Substitutions in a nanobody designed against YfcL

The target was the YfcL protein from Gammaproteobacteria.

Target sequence: MNMIQQYEEKLSCLIDQMVETASDDELFAGGYLRGHISLSAAECELNGIASIDVMKEAVDTSIAQAQSELTPADQLIVKDMWQQLQSRTSV

Starting nanobody, numbered sequentially along the chain: QWQLVESGGGLVQAGGSLRLSCTASGFIDGIVGLGWYRQTAGNEREWVAFILRTGLLVYADSVKGRFTISRDNAKNTVYLQMNSLKPEDTAVYYCATLVVERGSGISLPPYWGQGTPVTVSS

The two are predicted to dock like this:
């Protein structure tokens, strides 16, 4: 399993843990992020890029392009969860 | 219209240096990074270095410590300084952008320039 796939799986597992006792808003944010993360990981692999930093930037960009679909409150929840995921998967 | 123009390739002896330039023109939404791939004779295309929209620099392991990517925002130009060149660095170097297109994720293949050949002789 390459480093992009390993990181995606780690994020997915952490999302599962975070939403176990979560509100409806947090369940939404987890599912929303999982979609963006999965897409960005797949595209990094297809572009031959084995850099977690590029993957993170792609996720940030993907969310920013899509965030006009969300209420301001939902935007904050999604951004906060994404920041927590990155923080908790750093060494 | 988005266009990338590379320059600076050439012939150089092992241990030497070369600086590549890539000027971007036009506008495209969703830029993740601007940088370089290279393709050696025979097949493989491999990423080399990118400068991300946030300014973070990322390098492939094979070039870390020898290559430096930099940007001049006023000229919309990215440079690749290649030092301590080895014969295995011989390749066609392509300037490339990575973008996230709405509804599709990162574009495939990345947007490319025409390439600039680099030959490192022993």
């Amino acid at each position: 399993m390459n480093m992009i796939q390993q990181y995606e799986e780690k994020l997915s597992c952490l999302i599962d843990q975070m939403v176990e006792t979560a509100s409806d808003d947090e369940l939404f944010a987890g599912g929303y992020l999982r979609g963006h993360i999965s897409l960005s990981a797949a595209e990094c692999e297809l572009n031959g890029i084995a850099s977690i930093d590029v993957m993170k930037e792609a996720v940030d960009t993907s969310i920013a392009q899509a965030q006009s679909e969300l209420t301001p409150a939902d935007q904050l929840i999604v951004k906060d969860m994404w920041q927590q995921l990155q923080s908790r998967t750093s060494v | 219209q988005w266009q990338l123009v590379e320059s600076g390739g050439g012939l150089v002896q092992a241990g030497g240096s070369l600086r590549l330039s890539c000027t971007a023109s036009g506008f495209i939404d969703g830029i993740v990074g601007l940088g370089w791939y290279r393709q050696t004779a025979g097949n493989e295309r491999e990423w080399v270095a990118f400068i991300l929209r946030t300014g973070l620099l990322v390098y492939a392991d094979s070039v870390k410590g020898r290559f430096t990517i930099s940007r001049d925002n006023a000229k919309n130009t990215v440079y690749l300084q290649m030092n301590s060149l080895k014969p295995e660095d011989t390749a066609v170097y392509y300037c490339a952008t990575l973008v996230v297109e709405r509804g599709s994720g990162i574009s495939l293949p990345p947007y490319w320039g025409q390439g600039t050949p680099v030959t490192v002789s022993s």

All structures and outcomes below were computed by a prediction model rather than measured, and real binding may differ.

Round 1 tried Val58→His in the binder's CDR2. The starting design, which served as the first parent, could not be placed reliably on the target, so Val58 had no known partners. With this substitution applied, predicted binding went down. The variant's placement was also uncertain, and no contacts could explain the drop.

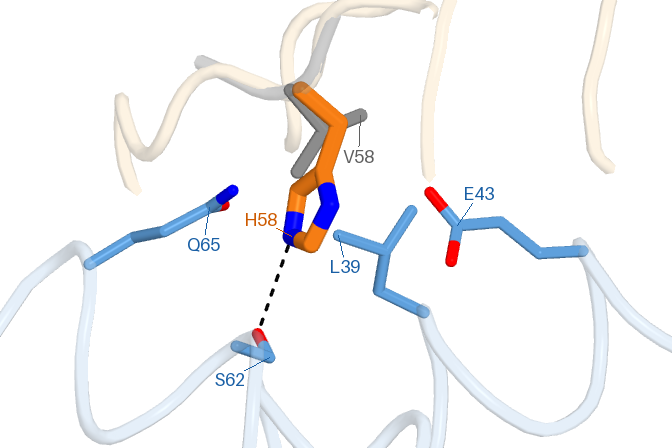
Val58→His near target Leu39, Glu43, Ser62 and Gln65, with the parent laid onto the variant's pose, the old side chain gray, the new one orange and target residues blue. Here and below, any dashes link polar atoms that lie close in one sampled model; a bond that most other predictions lack is treated as absent in the text.

Round 2 made Pro110→Ala in CDR3, where the proline's contacts were likewise unknown. Following the substitution, modelled binding was reduced. The complex remained poorly defined. Proline restricts the backbone, so its removal may have loosened the loop.

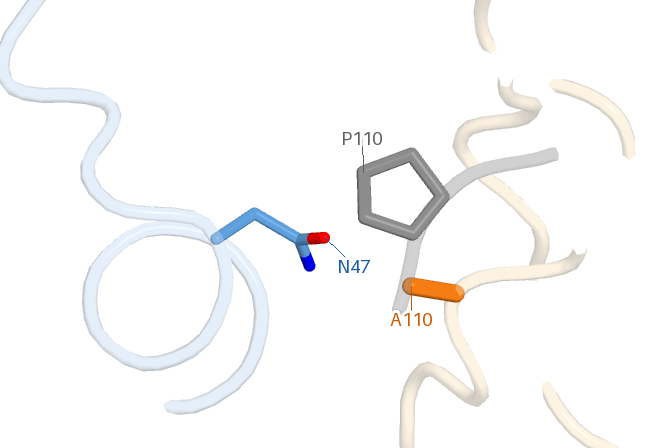
Pro110→Ala, shown with target Asn47.

Round 3 changed the binder by Arg53→Trp in CDR2 and Leu98→Asp and Ser104→Tyr in CDR3, none of the old residues having an assignable partner. What followed for predicted binding was impairment. No dependable binding mode emerged, and the loss could not be traced to any one substitution.

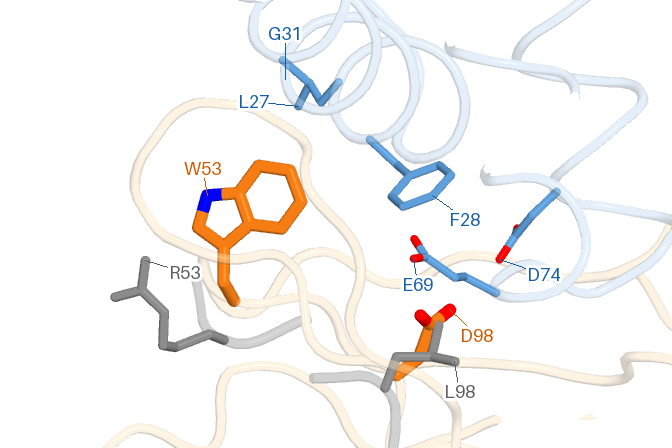
Arg53→Trp and Leu98→Asp with target Leu27, Phe28, Gly31, Glu69 and Asp74, the parent laid onto the variant's pose.

Round 4 combined Gly30→Thr in CDR1 with Ile106→Ser and Pro110→Tyr in CDR3, all at sites with undefined contacts. The variant's computed binding fell short of the parent's. Its position on the target stayed unresolved. Replacing both a glycine and a proline could have altered the loop shapes, though the effects were not separable.

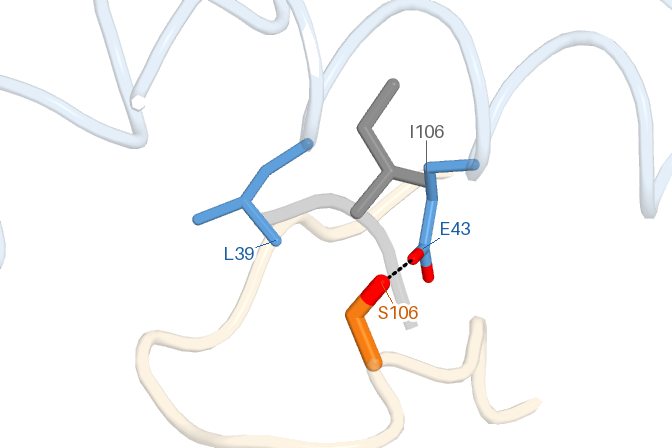
Ile106→Ser with target Leu39 and Glu43, the parent overlaid on the variant's pose.

Round 5 introduced Arg53→Asn in CDR2 with Val100→Leu and Gly105→Asp in CDR3, again without established contacts for the old residues. Once the binder acquired these, the complex was predicted to be less stable. The set made the binder more negative, which might suit an acidic target poorly, but there was no trustworthy interface on which to check this.

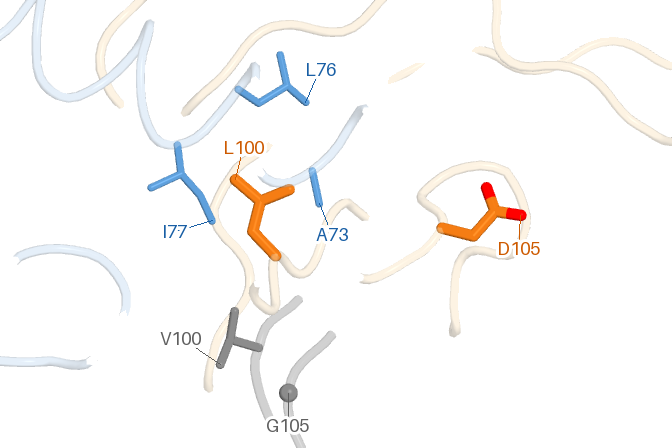
Val100→Leu and Gly105→Asp with target Ala73, Leu76 and Ile77, the parent laid onto the variant's pose.

Round 6 tested Ile106→Ser alone, exchanging a hydrophobic CDR3 residue with unknown partners for a small polar one. When this was applied, expected binding went down. The model still could not settle on an arrangement of the two chains.

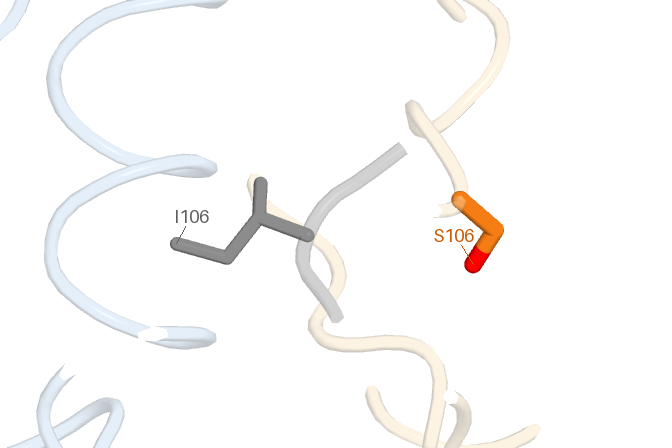
Ile106→Ser, with the parent overlaid on the variant's pose and no target residue near enough to draw.

Round 7 put a long, positively charged side chain at the same site with Ile106→Arg. After the substitution, predicted binding was reduced. The docking remained too uncertain to identify any partner for the arginine.

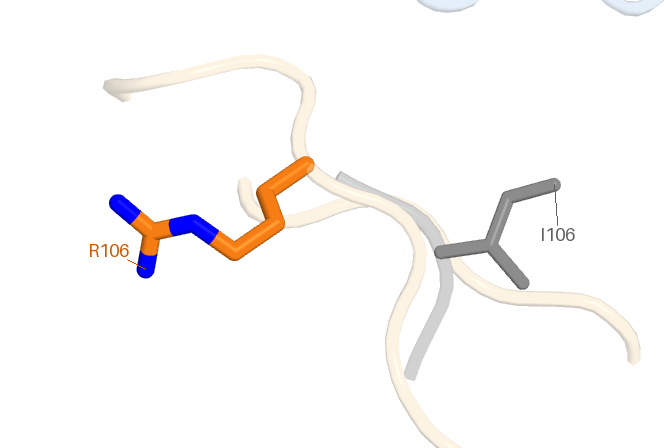
Ile106→Arg, with the parent laid onto the variant's pose and no target residue within drawing range.

Round 8 changed the binder by Ile106→Trp, keeping the site hydrophobic while enlarging it. The computed consequence was weaker binding, and the complex was again unresolved. Since serine, arginine and tryptophan had all fared worse, isoleucine's branched aliphatic shape may have helped to organize CDR3.

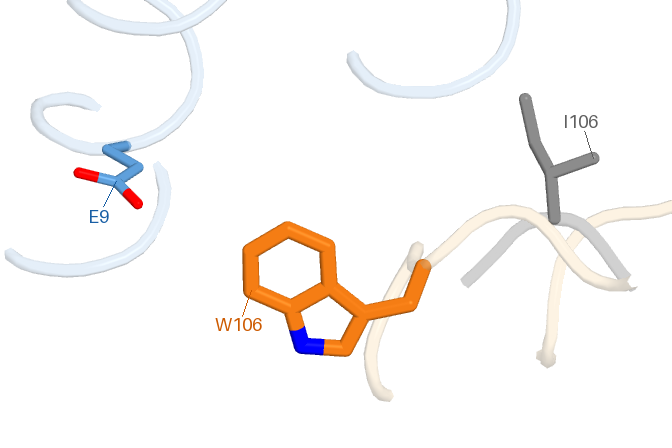
Ile106→Trp with target Glu9, the parent overlaid on the variant's pose.

Round 9 made Val32→Asp in CDR1, where the valine had no assigned contacts. In predicted binding, the variant underperformed the parent. It found no reliable seat on the target. A carboxylate is costly to bury, which could have mattered if this position needed to pack against a surface.

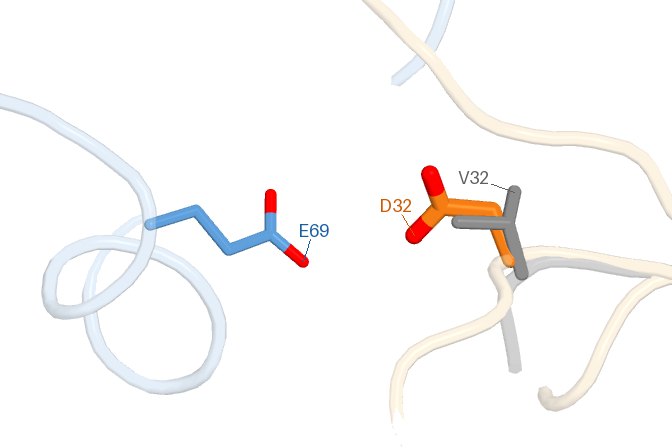
Val32→Asp with target Glu69, the parent laid onto the variant's pose.

Round 10 brought together Arg53→Tyr in CDR2 and Arg102→Asn and Ser107→Lys in CDR3. The parent was still the starting design, so the old contacts were unknown. With these substitutions, the complex was expected to be less stable. Its geometry remained doubtful and offered no explanation.

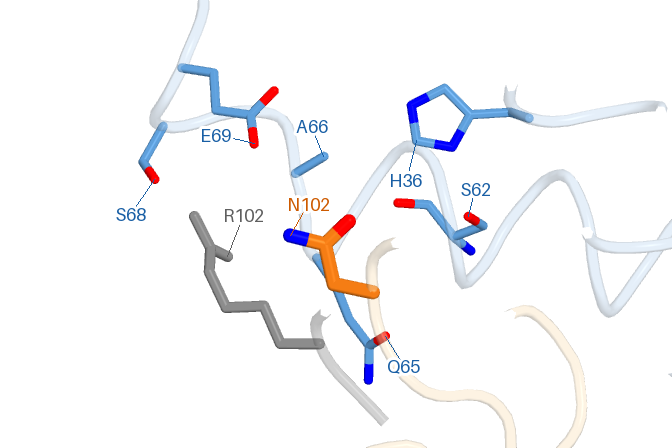
Arg102→Asn with target His36, Ser62, Gln65, Ala66, Ser68 and Glu69.

Round 11 tried Thr54→Ser in CDR2, removing a methyl group from a residue with no known partners. When this was applied, predicted binding went up, and the variant became the parent. The binder now had a credible position on a largely helical face of the target. Its Ser54 hydrogen-bonded to target Glu57 through both backbone and side chain. Serine kept threonine's hydroxyl, and the smaller size plausibly let the loop approach the glutamate more easily.

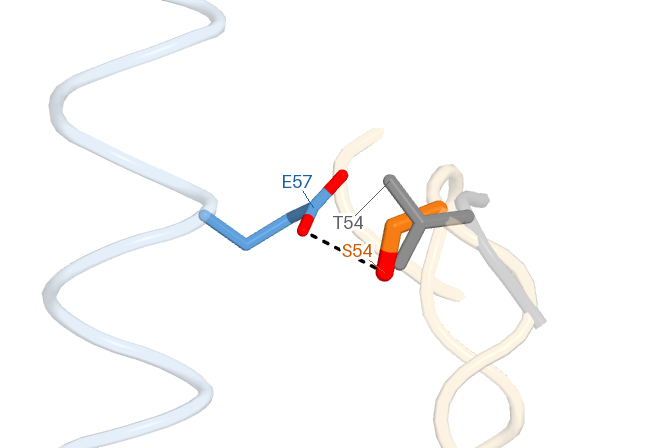
Thr54→Ser, shown with target Glu57.

Round 12 made Ser107→Thr in CDR3, where the serine rested against target Leu46. Following the substitution, modelled binding was reduced, and Ser107 was retained. The binder could no longer be placed with confidence. The added methyl group may have crowded the target helix or distorted the loop. A need for a small residue would also fit round 10, although lysine was not tested alone there.

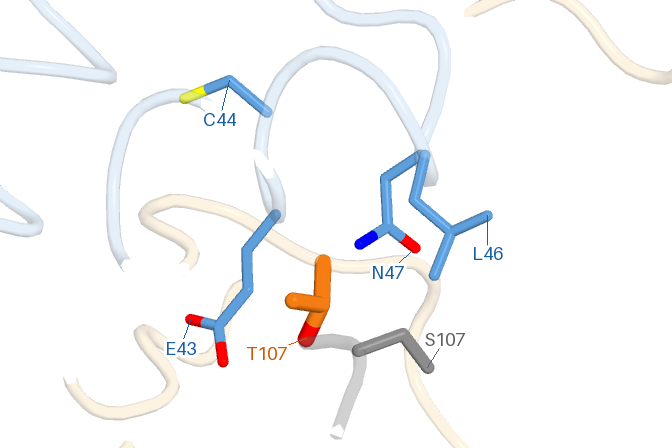
Ser107→Thr with target Glu43, Cys44, Leu46 and Asn47, the variant laid onto the parent's pose.

Round 13 changed the binder by Leu56→Lys in CDR2, where the leucine lay against target Asp53. What followed was an enhancement of predicted binding, and the substitution was carried forward. Lys56 kept the packing and added a salt bridge to the same aspartate. Elsewhere, binder Arg53 gained a backbone hydrogen bond to target Glu57, while binder Arg102 lost one to target Gln65. Lysine probably suited the site because its hydrocarbon stem could stand in for leucine while its amine paired with the negative charge.

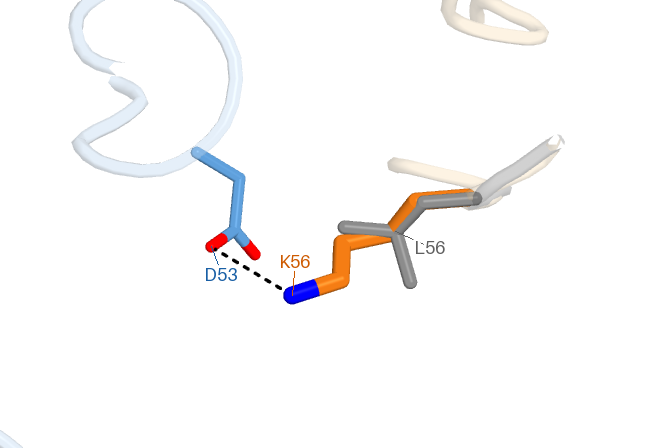
Leu56→Lys, shown with target Asp53.

Round 14 combined Arg53→Lys in CDR2 with Val100→Met and Glu101→Val in CDR3. In the parent, Arg53 leaned on target Glu57 and made a backbone hydrogen bond to it. Val100 contacted target Ala58, Thr61 and Ser62, with a backbone hydrogen bond to Gln65, and Glu101 only grazed target Glu43 and Gln65. The variant outperformed the parent in computed binding, and all three substitutions were kept.

Both backbone hydrogen bonds survived, though binder Lys53 lacked the arginine's packing. Met100 gave up target Ser62, kept Ala58 and Thr61, and reached Leu39, Ser40 and Glu43. Val101 just brushed target Gln65, and binder Phe50 came into contact with target Ile49. The long, flexible methionine may have filled the space between two helical segments, and removing binder Glu101 may have eased repulsion from target Glu43. No substitution was isolated, so the gain belonged to the set.

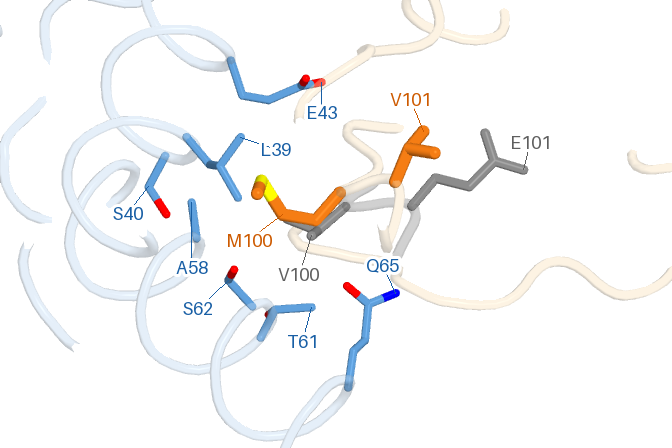
Val100→Met and Glu101→Val with target Leu39, Ser40, Glu43, Ala58, Thr61, Ser62 and Gln65.

Round 15 tried Pro109→Asp in CDR3, where the proline made only glancing contact with target Asn47. With the aspartate in place, the complex was predicted to be about as stable as before, and the parent was kept. Asp109 had no consistent partner. Binder Lys53 gained packing against target Glu57, as did binder Met100 against target Ser62 and Gln65. Meanwhile, binder Tyr37 and Leu98 lost their packing with target Asn47, and binder Phe50 left target Ile49. These shifts may have roughly cancelled.

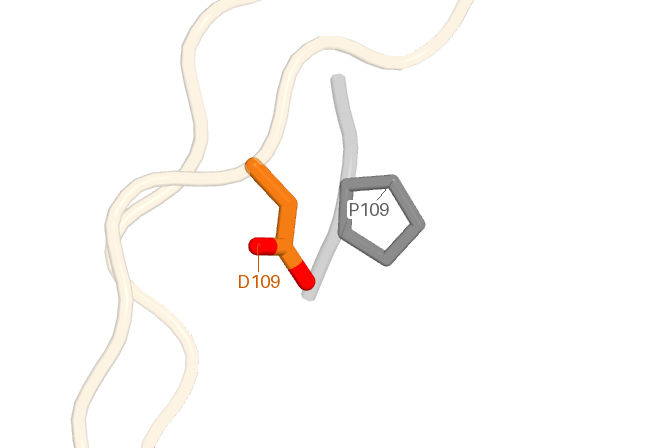
Pro109→Asp, with the parent overlaid on the variant's pose and no target residue close enough to show.

Round 16 made Val58→Arg in CDR2, where the valine sat against target Asp53. When this was applied, predicted binding went down sharply, and the valine stayed. The model lost its defined placement of the binder. Arginine could in principle have paired with the aspartate, but binder Lys56 already did so, and a bulky cation nearby may have caused crowding or repulsion. Together with the histidine result in round 1, this suggested a preference for a compact, nonpolar side chain.

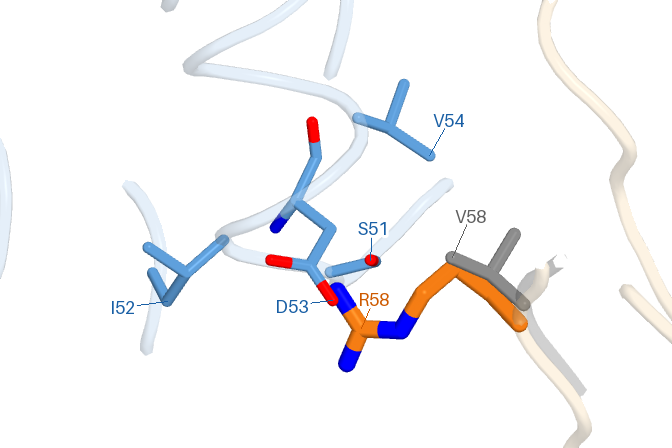
Val58→Arg with target Ser51, Ile52, Asp53 and Val54, the variant laid onto the parent's pose.

Round 17 tested Leu108→Met in CDR3, where the leucine lightly touched target Glu43 and Leu46. Following the substitution, expected binding was essentially unaltered, and the parent was retained. Met108 only skimmed target Glu43. Binder Tyr37 lost packing with target Asn47 and Ile49, and binder Met100 with target Ser40, at no evident cost. The position was probably peripheral enough to accept either of two similar hydrophobic residues.

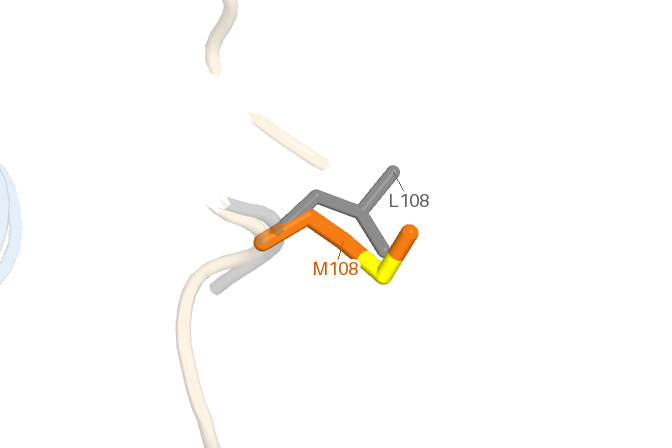
Leu108→Met, with no target residue near enough to draw.

The best design overall was the one from round 14, carrying Arg53→Lys, Thr54→Ser, Leu56→Lys, Val100→Met and Glu101→Val. Its predicted binding was far better than that of the starting design, and its interface was modelled with moderate confidence.

Final sequence: QWQLVESGGGLVQAGGSLRLSCTASGFIDGIVGLGWYRQTAGNEREWVAFILKSGKLVYADSVKGRFTISRDNAKNTVYLQMNSLKPEDTAVYYCATLVMVRGSGISLPPYWGQGTPVTVSS

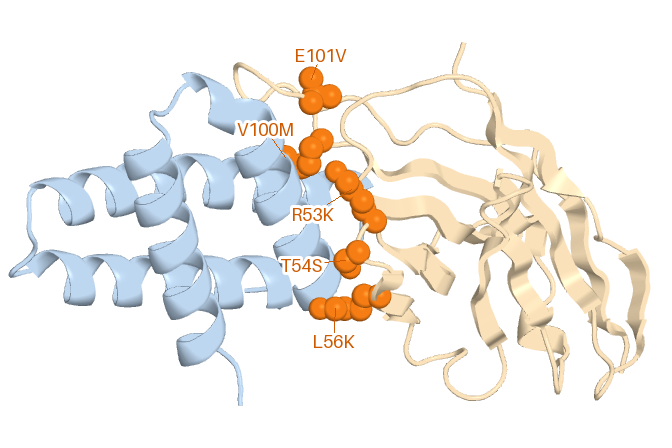
The whole final complex, with the target pale blue, the binder pale orange and the side chains that differ from the start as orange spheres.

Taken together, the predictions favored a binder whose CDR2 matched the acidic pair of target Asp53 and Glu57. The clearest evidence came from single substitutions, which supported a small hydroxyl side chain at binder position 54 to hydrogen-bond with the glutamate and a lysine at 56 to pair with the aspartate. Around them, binder Lys53 contributed a backbone hydrogen bond, and the aliphatic Leu52 and Val58 supplied packing, joined by Val32 from CDR1.

In CDR3, the favored design had a long hydrophobic residue at position 100, spanning from target Leu39 to Thr61, and an uncharged one at 101, although these were tested only together with Lys53. Binder Arg102 formed a salt bridge with target Glu69 and a hydrogen bond to the backbone of Gln65, while binder Ser107 hydrogen-bonded to target Glu43. The patch around target Asn47 and Ile49 was covered by the binder's aromatic and nonpolar Tyr37, Trp47, Phe50, Leu98 and Pro110, the first two from the framework.

The predictions disfavored large polar or cationic residues at binder position 58, and threonine in place of serine at 54 or 107. Aspartate at 32, alanine at 110 and each replacement tried for Ile106 also did worse, though only before the binder had a defined position. The substitutions at 108 and 109 made little difference. On this acidic surface, added positive charge appeared to help modelled binding only where the side chain also had room to fit.